The target is the probable Brix domain-containing ribosomal biogenesis protein from the TACK group.

Target sequence: MPLFITTSRRPTRRVRSFCKELSKVFPRAAYVNRGKMNLEEVLLEASARKAGYALIVNVRKGNPGRIDLYDVSLKKLKTSFVCLGVKLAREMGVTPSPLRNAAVMVEGEGKLEVLGRVLAEALDLPILKLEEQSYPNVYHSAVLLSPRRGYLGALNFLDLVSRKPVGPLIRVKCLLPVEDLDA

Starting binder: MSERVKYLIEEMREILEEGGGSAEGRKEVYFIVKDHKFLFSSPEVRKELSPEILKILEEVESQ

Predicted starting complex, target first:
């Protein structure tokens, strides 16, 4: 299991639903209730389940807010980003479905590409730059990162054959810097 | 002061406000501070903490 998914200590129903949808989209991920675990205990539990990475979704005003991604073995924060908003798959009339033969695909450069590279590492997926879509028709799913005016970008989970979403939409406001003291 | 630290300070203030001074809200902030202790060590950052959050930081540091 490469990805362990959990929440802050007091998640809302909406945050739990978001994490459950992510766990269905990521084929080798598990959602685990946070309970009373502190961060060190979360990382120990993730390690016990042989996860390489832990994704922790915090709450802001009832919604997913800050999302932290840790390397479990190093106990180091790899990235932290802020959701501007999410749209659950069920709110789009979509049943969450596992990614199949997938890649992380990034439109543009800069911080969105940095986020894409960390996600690709955590999900154990190849990463592609989408300027020309010069890949053969090898991939059937995508974790697509697209720049947006007014905020950093959108993160979509797509079936590339139907061109329809297979998971929640995440509007990423910004990356929060990861500092050496935190690593 | 980094944008991450600024964001965490605001997040903690909101938790305390929404909790209305409840023990549950205070406990949630306690664990945020404990999990990110090194981010709040500097005098510059400590000056931006509300008295309640500073007290929580001092409790975390005493352990």
């Amino acid at each position: 299991m490469p990805l362990f998914i959990t929440t802050s200590r007091r998640p809302t129903r909406r945050v739990r639903s978001f994490c459950k949808e992510l766990s269905k989209v990521f084929p080798r991920a598990a959602y685990v209730n946070r309970g009373k675990m502190n961060l060190e205990e979360v990382l120990l539990e993730a390690s016990a389940r042989k996860a390489g990475y832990a994704l922790i979704v915090n709450v802001r005003k009832g919604n997913p807010g800050r999302i932290d991604l840790y390397d479990v073995s190093l106990k180091k924060l790899k990235t932290s980003f802020v959701c501007l908003g999410v749209k659950l798959a069920r709110e789009m009339g979509v049943t969450p479905s596992p990614l199949r033969n997938a890649a992380v695909m990034v439109e543009g450069e800069g911080k969105l590409e940095v986020l894409g590279r960390v996600l690709a590492e955590a999900l154990d997926l190849p990463i592609l730059k989408l300027e020309e879509q010069s890949y053969p028709n090898v991939y059937h799913s995508a974790v697509l990162l697209s720049p947006r005016r007014g905020y950093l970008g959108a993160l979509n989970f797509l079936d590339l054959v139907s061109r329809k979403p297979v998971g929640p939409l995440i509007r990423v406001k910004c990356l929060l810097p990861v500092e050496d003291l935190d690593a | 002061m980094s944008e991450r630290v600024k964001y965490l300070i605001e997040e903690m203030r909101e938790i305390l406000e929404e909790g209305g001074g409840s023990a549950e809200g205070r406990k949630e902030v306690y664990f945020i501070v404990k999990d990110h202790k090194f981010l709040f060590s500097s005098p510059e950052v400590r000056k931006e903490l509300s008295p309640e959050i500073l007290k929580i930081l001092e409790e975390v540091e005493s352990q």

All structures and effects on binding described here come from a prediction model, not from laboratory measurement.

The first variant puts arginine in place of binder Tyr7 and glutamate in place of Phe31, and is predicted to impair binding severely. In the starting design, Tyr7 in helix 1 hydrogen-bonds to target Arg60 and lies against Arg66, Val82 and Leu176, while Phe31 in helix 2 meets target Arg9 and Asn38. The variant has no reliable placement. An arginine among arginines could be repelled, but either mutation may be responsible.

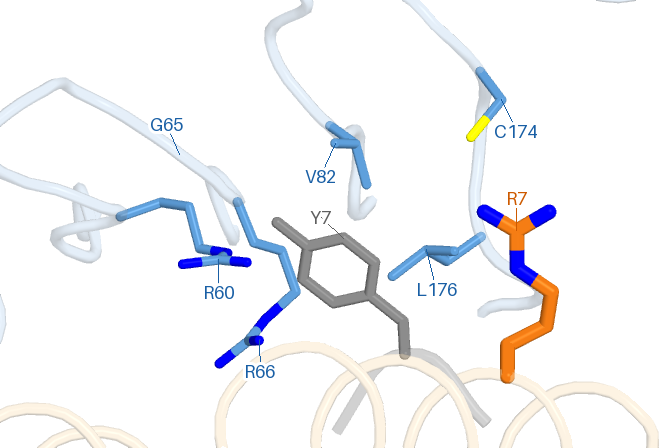
Arginine in place of Tyr7 near target Arg60, Arg66, Val82 and Leu176, with the old side chain gray, the new one orange and target residues blue. Only one of the repeated predictions is pictured each time, with dashes for its possible hydrogen bonds; a bond that most other predictions lack is treated as absent in the text.

With proline in place of binder Ser2 and tryptophan in place of Glu14, the predicted effect is strongly negative. Proline lacks the groups with which Ser2 could hydrogen-bond to target Glu179, and tryptophan cannot reproduce the salt bridge from Glu14 to target Arg60. The model cannot settle on a complex.

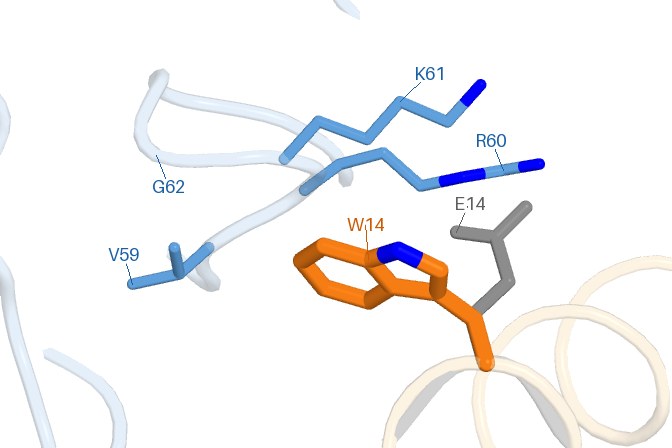
Tryptophan in place of Glu14, overlaid on the incumbent's pose near target Arg60 and Lys61.

Lysine in place of binder Phe31, on its own, is computed to be highly unfavorable. No dependable pose emerges. A positive charge replaces a ring that rests against target Arg9, so repulsion is a plausible cause.

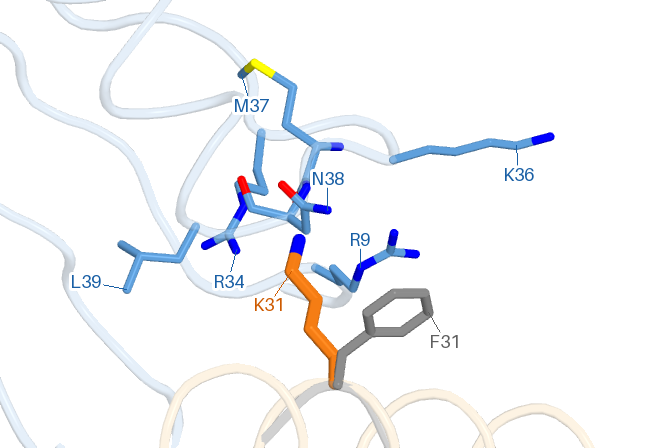
Lysine in place of Phe31, overlaid on the incumbent's pose near target Arg9, Arg34 and Asn38.

A variant with alanine in place of binder Ser2 and glutamate in place of Asp35 is far less likely to bind, by the model. Alanine removes a hydroxyl beside target Glu179, and glutamate lengthens the acid that lies against target Leu39. Modest as these changes look, the pose becomes uncertain, and their effects cannot be separated.

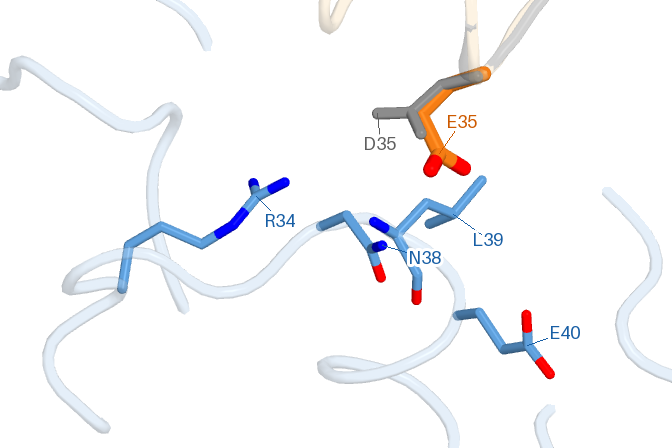
Glutamate in place of Asp35, overlaid on the incumbent's pose near target Arg34, Asn38 and Leu39.

Isoleucine in place of binder Phe31 is predicted to be harmful. It keeps the contact with target Arg9 but not with Asn38, and may fit there less well than a flat ring. Elsewhere, binder Leu39 reaches target Leu181, while binder Arg4 comes close to the like charge of target Arg66.

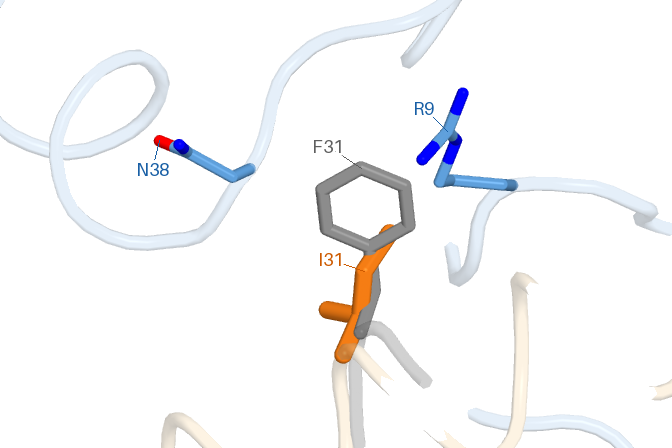
Isoleucine in place of Phe31, with target Arg9 and Asn38.

Tryptophan in place of binder Glu24, together with tyrosine in place of Phe38, is predicted to impair binding. Glu24 only grazes target Arg10, whereas tryptophan lies against it. Position 38 trades a faint touch on target Leu181 for contact with Ala183. These closer contacts do not explain the decline.

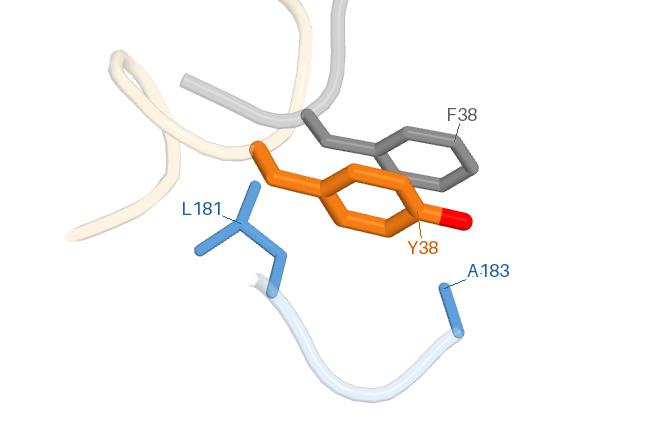
Tyrosine in place of Phe38, with target Leu181 and Ala183.

Asparagine in place of both binder Leu8 and Glu28 has a strongly negative predicted effect. Leu8 rests against target Arg66, and Glu28 forms a salt bridge with target Arg10. A short, neutral amide offers neither the nonpolar surface of one nor the charge of the other, and the model finds no convincing arrangement.

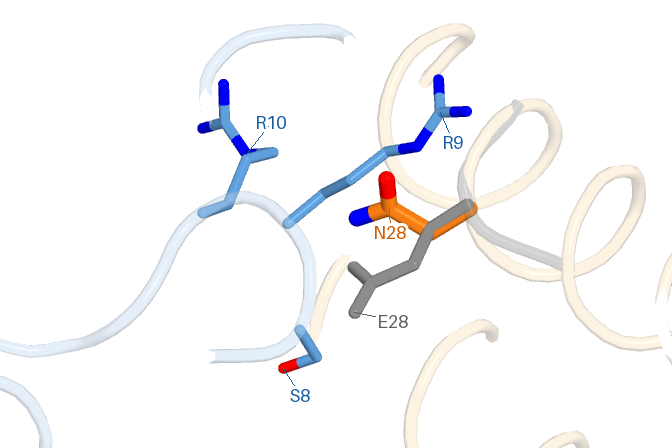
Asparagine in place of Glu28, near target Arg9 and Arg10.

Tyrosine in place of binder Arg4 is predicted to improve binding greatly. Early in helix 1, the arginine lies against target Leu77, Leu176 and Pro177. Tyrosine keeps both leucines, adds contact with Ser80, and both touches and hydrogen-bonds to target Arg66 and Asp68. It probably suits this mixed strand surface by pairing a nonpolar ring with a hydroxyl, while removing a positive charge near Arg66.

The pose also shifts. Binder Leu39 gains contact with target Leu181, binder Tyr7 and Glu14 stop pressing against target Arg60, and binder Phe31 leaves target Asn38. This variant becomes the incumbent, and Tyr4 is carried forward.

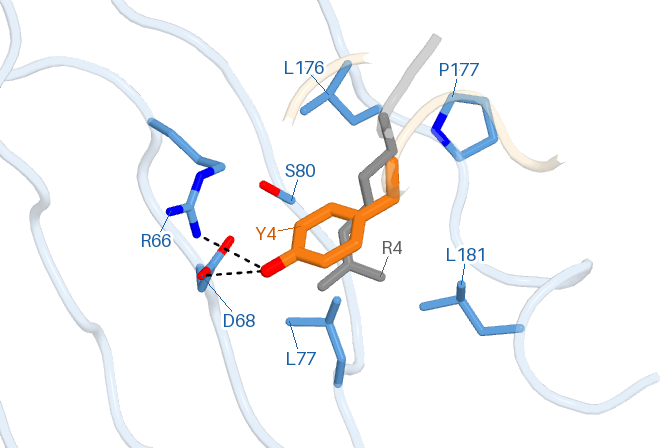
Tyrosine in place of Arg4, with target Arg66, Asp68, Leu77, Ser80 and Leu176.

Against this new incumbent, lysine in place of binder Leu8 is computed to be very unfavorable, and its placement is unreliable. The leucine lies against target Arg66, where lysine would bring like charges together. Considered alongside the earlier asparagine variant, this suggests that the position prefers a nonpolar side chain.

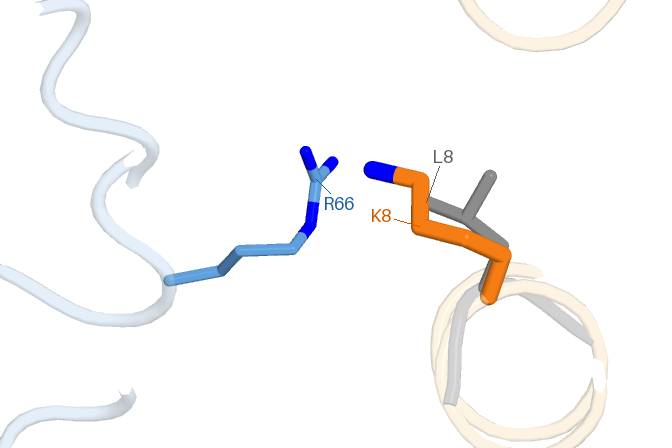
Lysine in place of Leu8, overlaid on the incumbent's pose near target Arg66.

Isoleucine in place of binder Glu24, with tyrosine in place of Phe31, is predicted to be harmless but no help. Position 24 loses the salt bridge it makes with target Arg10 in the incumbent, while tyrosine preserves a ring against target Arg9. Binder Lys27 approaches the like charge of Arg10, and binder Tyr4 lies less closely against target Arg66. The lost salt bridge appears dispensable here, and the incumbent stays.

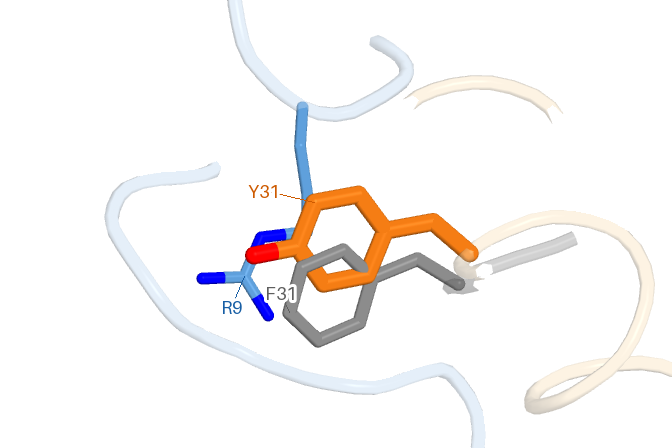
Tyrosine in place of Phe31, with target Arg9.

Glutamine in place of binder Lys27 leaves predicted binding about the same and is not kept. Neither side chain holds a lasting contact with the target. The bridge from binder Glu24 to target Arg10 disappears again, at no evident cost.

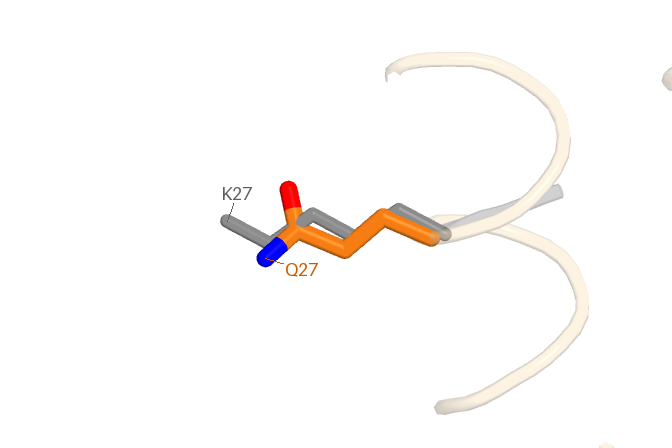
Glutamine in place of Lys27, with no target residue close enough to draw.

With tyrosine in place of both binder Glu11 and Glu24, the design is much less likely to bind, by the model, and has no trustworthy pose. The mutations remove salt bridges to target Arg66 and Arg10, respectively. Since the Arg10 bridge has been lost harmlessly before, suspicion falls on Glu11, although a bulky ring at position 24 could also contribute.

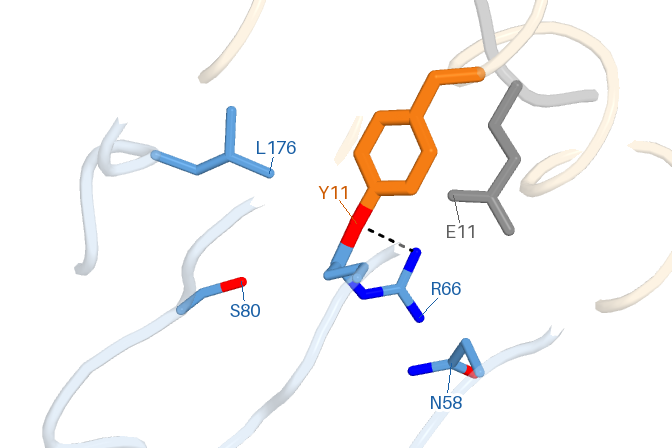
Tyrosine in place of Glu11, near target Asn58, Arg66, Ser80 and Leu176.

Serine in place of binder Gln63 is computed to be neutral, and the incumbent stands. This residue ends the chain and makes no persistent target contact in either form.

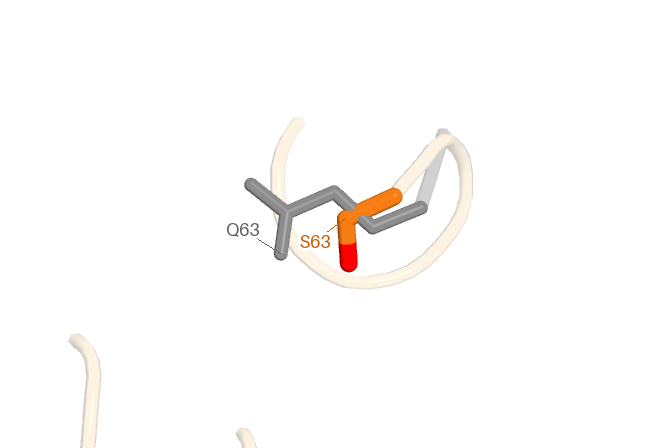
Serine in place of Gln63, with no target residue within drawing range.

Glutamate in place of binder Phe31, combined with isoleucine in place of His36, is predicted to be very harmful. Glu31 makes a salt bridge and a backbone hydrogen bond with target Arg9, and binder Asp35 and Glu3 gain bridges to target Arg9 and Lys111, respectively. His36 brushes target Arg66 and Tyr70, but isoleucine brushes only Tyr70. Binder Tyr4 and Leu39 also lose their close fit against target Arg66 and Leu181, respectively. These losses may outweigh the new charge pairs, though neither mutation can be singled out.

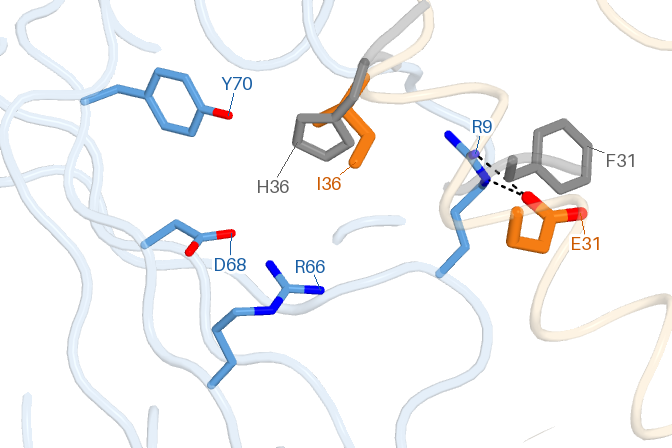
Glutamate in place of Phe31 and isoleucine in place of His36, with target Arg9, Arg66, Asp68 and Tyr70.

For tyrosine in place of binder His36, the predicted effect is negative. Where histidine makes only glancing contact, tyrosine reaches target Leu39 and hydrogen-bonds to target Asp68 and Tyr70. However, binder Leu8 loses its contact with target Arg66, so the larger ring may make its bonds at the expense of helix 1.

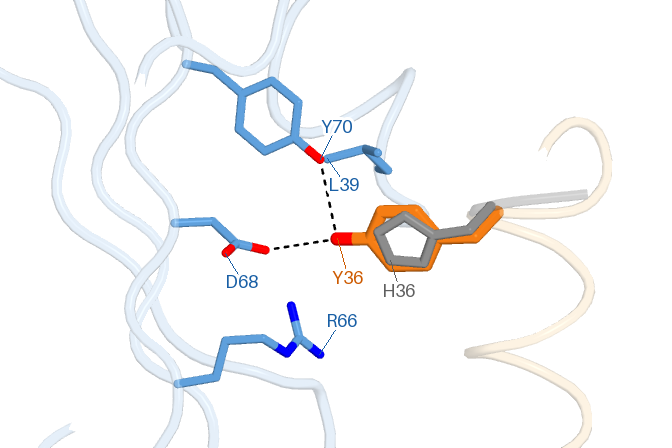
Tyrosine in place of His36, with target Leu39, Arg66, Asp68 and Tyr70.

Valine in place of binder Glu3 and methionine in place of Val5 make no appreciable difference to predicted binding. Val3 keeps the contact with target Pro177 and adds Leu176, while Met5, like the valine before it, only skims target Leu181. Neither mutation is retained.

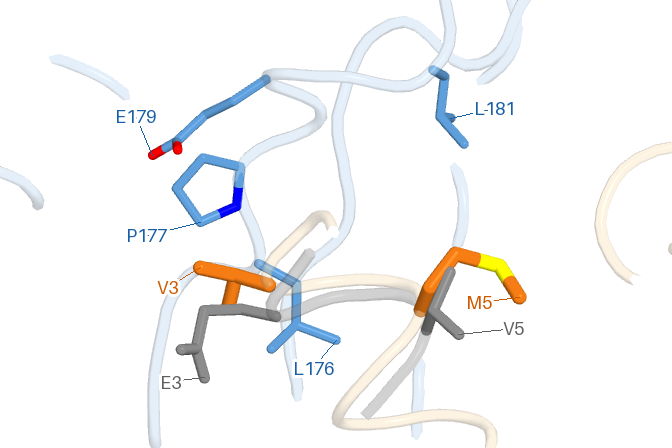
Valine in place of Glu3 and methionine in place of Val5, with target Leu176, Pro177 and Leu181.

Aspartate in place of binder Phe31, with glutamine in place of Lys34, is predicted to improve binding. Asp31 stays against target Arg9, adds a backbone hydrogen bond to it, and forms salt bridges with both Arg9 and Arg10. Lys34 has no stable partner, whereas Gln34 hydrogen-bonds to Arg9, and binder Asp35 gains a salt bridge to the same arginine. Adding an acid while removing a base plausibly suits this positive loop. Both variants with glutamate at position 31 fare badly, however, so the shorter side chain or the accompanying mutations may matter as much as charge. The pair is carried forward with shared credit.

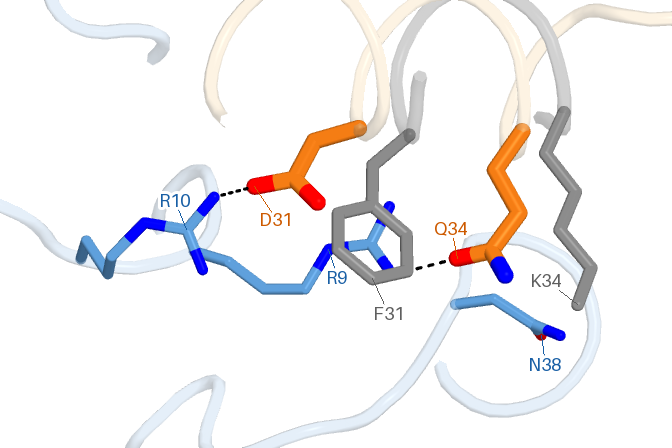
Aspartate in place of Phe31 and glutamine in place of Lys34, with target Arg9, Arg10 and Asn38.

The best design overall carries Tyr4, Asp31 and Gln34. It is predicted to bind far better than the starting binder, and the model is confident of its interface.

Final binder: MSEYVKYLIEEMREILEEGGGSAEGRKEVYDIVQDHKFLFSSPEVRKELSPEILKILEEVESQ

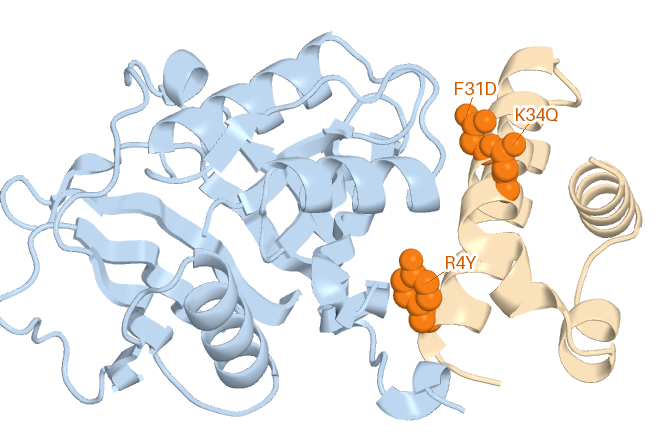
The whole final complex, with the target pale blue, the binder pale orange and the side chains that differ from the start as orange spheres.

The predictions favor a binder that combines close packing on the target's strands with acids facing its arginines. In binder helix 1, the clearest preference is tyrosine at position 4, hydrogen-bonded to target Arg66 and Asp68 and seated against Leu77, Ser80, Leu176 and Leu181. Binder Tyr7 supplies a ring against target Arg66, Val82 and Leu176, and binder Leu8 adds nonpolar surface against Arg66. Binder Glu11 pairs with target Arg66, Glu14 with Arg60, and Glu18 with Arg60 and Lys61, although none of these acids is tested alone.

In binder helix 2, the favored combination is a short acid at position 31 and a neutral amide at 34, facing the target's loop at Arg9 and Arg10. Binder Asp35 supports them by bridging to target Arg9 and Arg34 and hydrogen-bonding to the backbone of target Leu39.

The predictions argue against lysine at binder positions 8 and 31, where it faces target arginines, and against isoleucine at 31 or tyrosine at 36. Changes at binder positions 3, 5, 27 and 63 are tolerated without benefit. Added contacts do not guarantee a better prediction, particularly when binder Tyr4 or Leu8 is drawn away from target Arg66.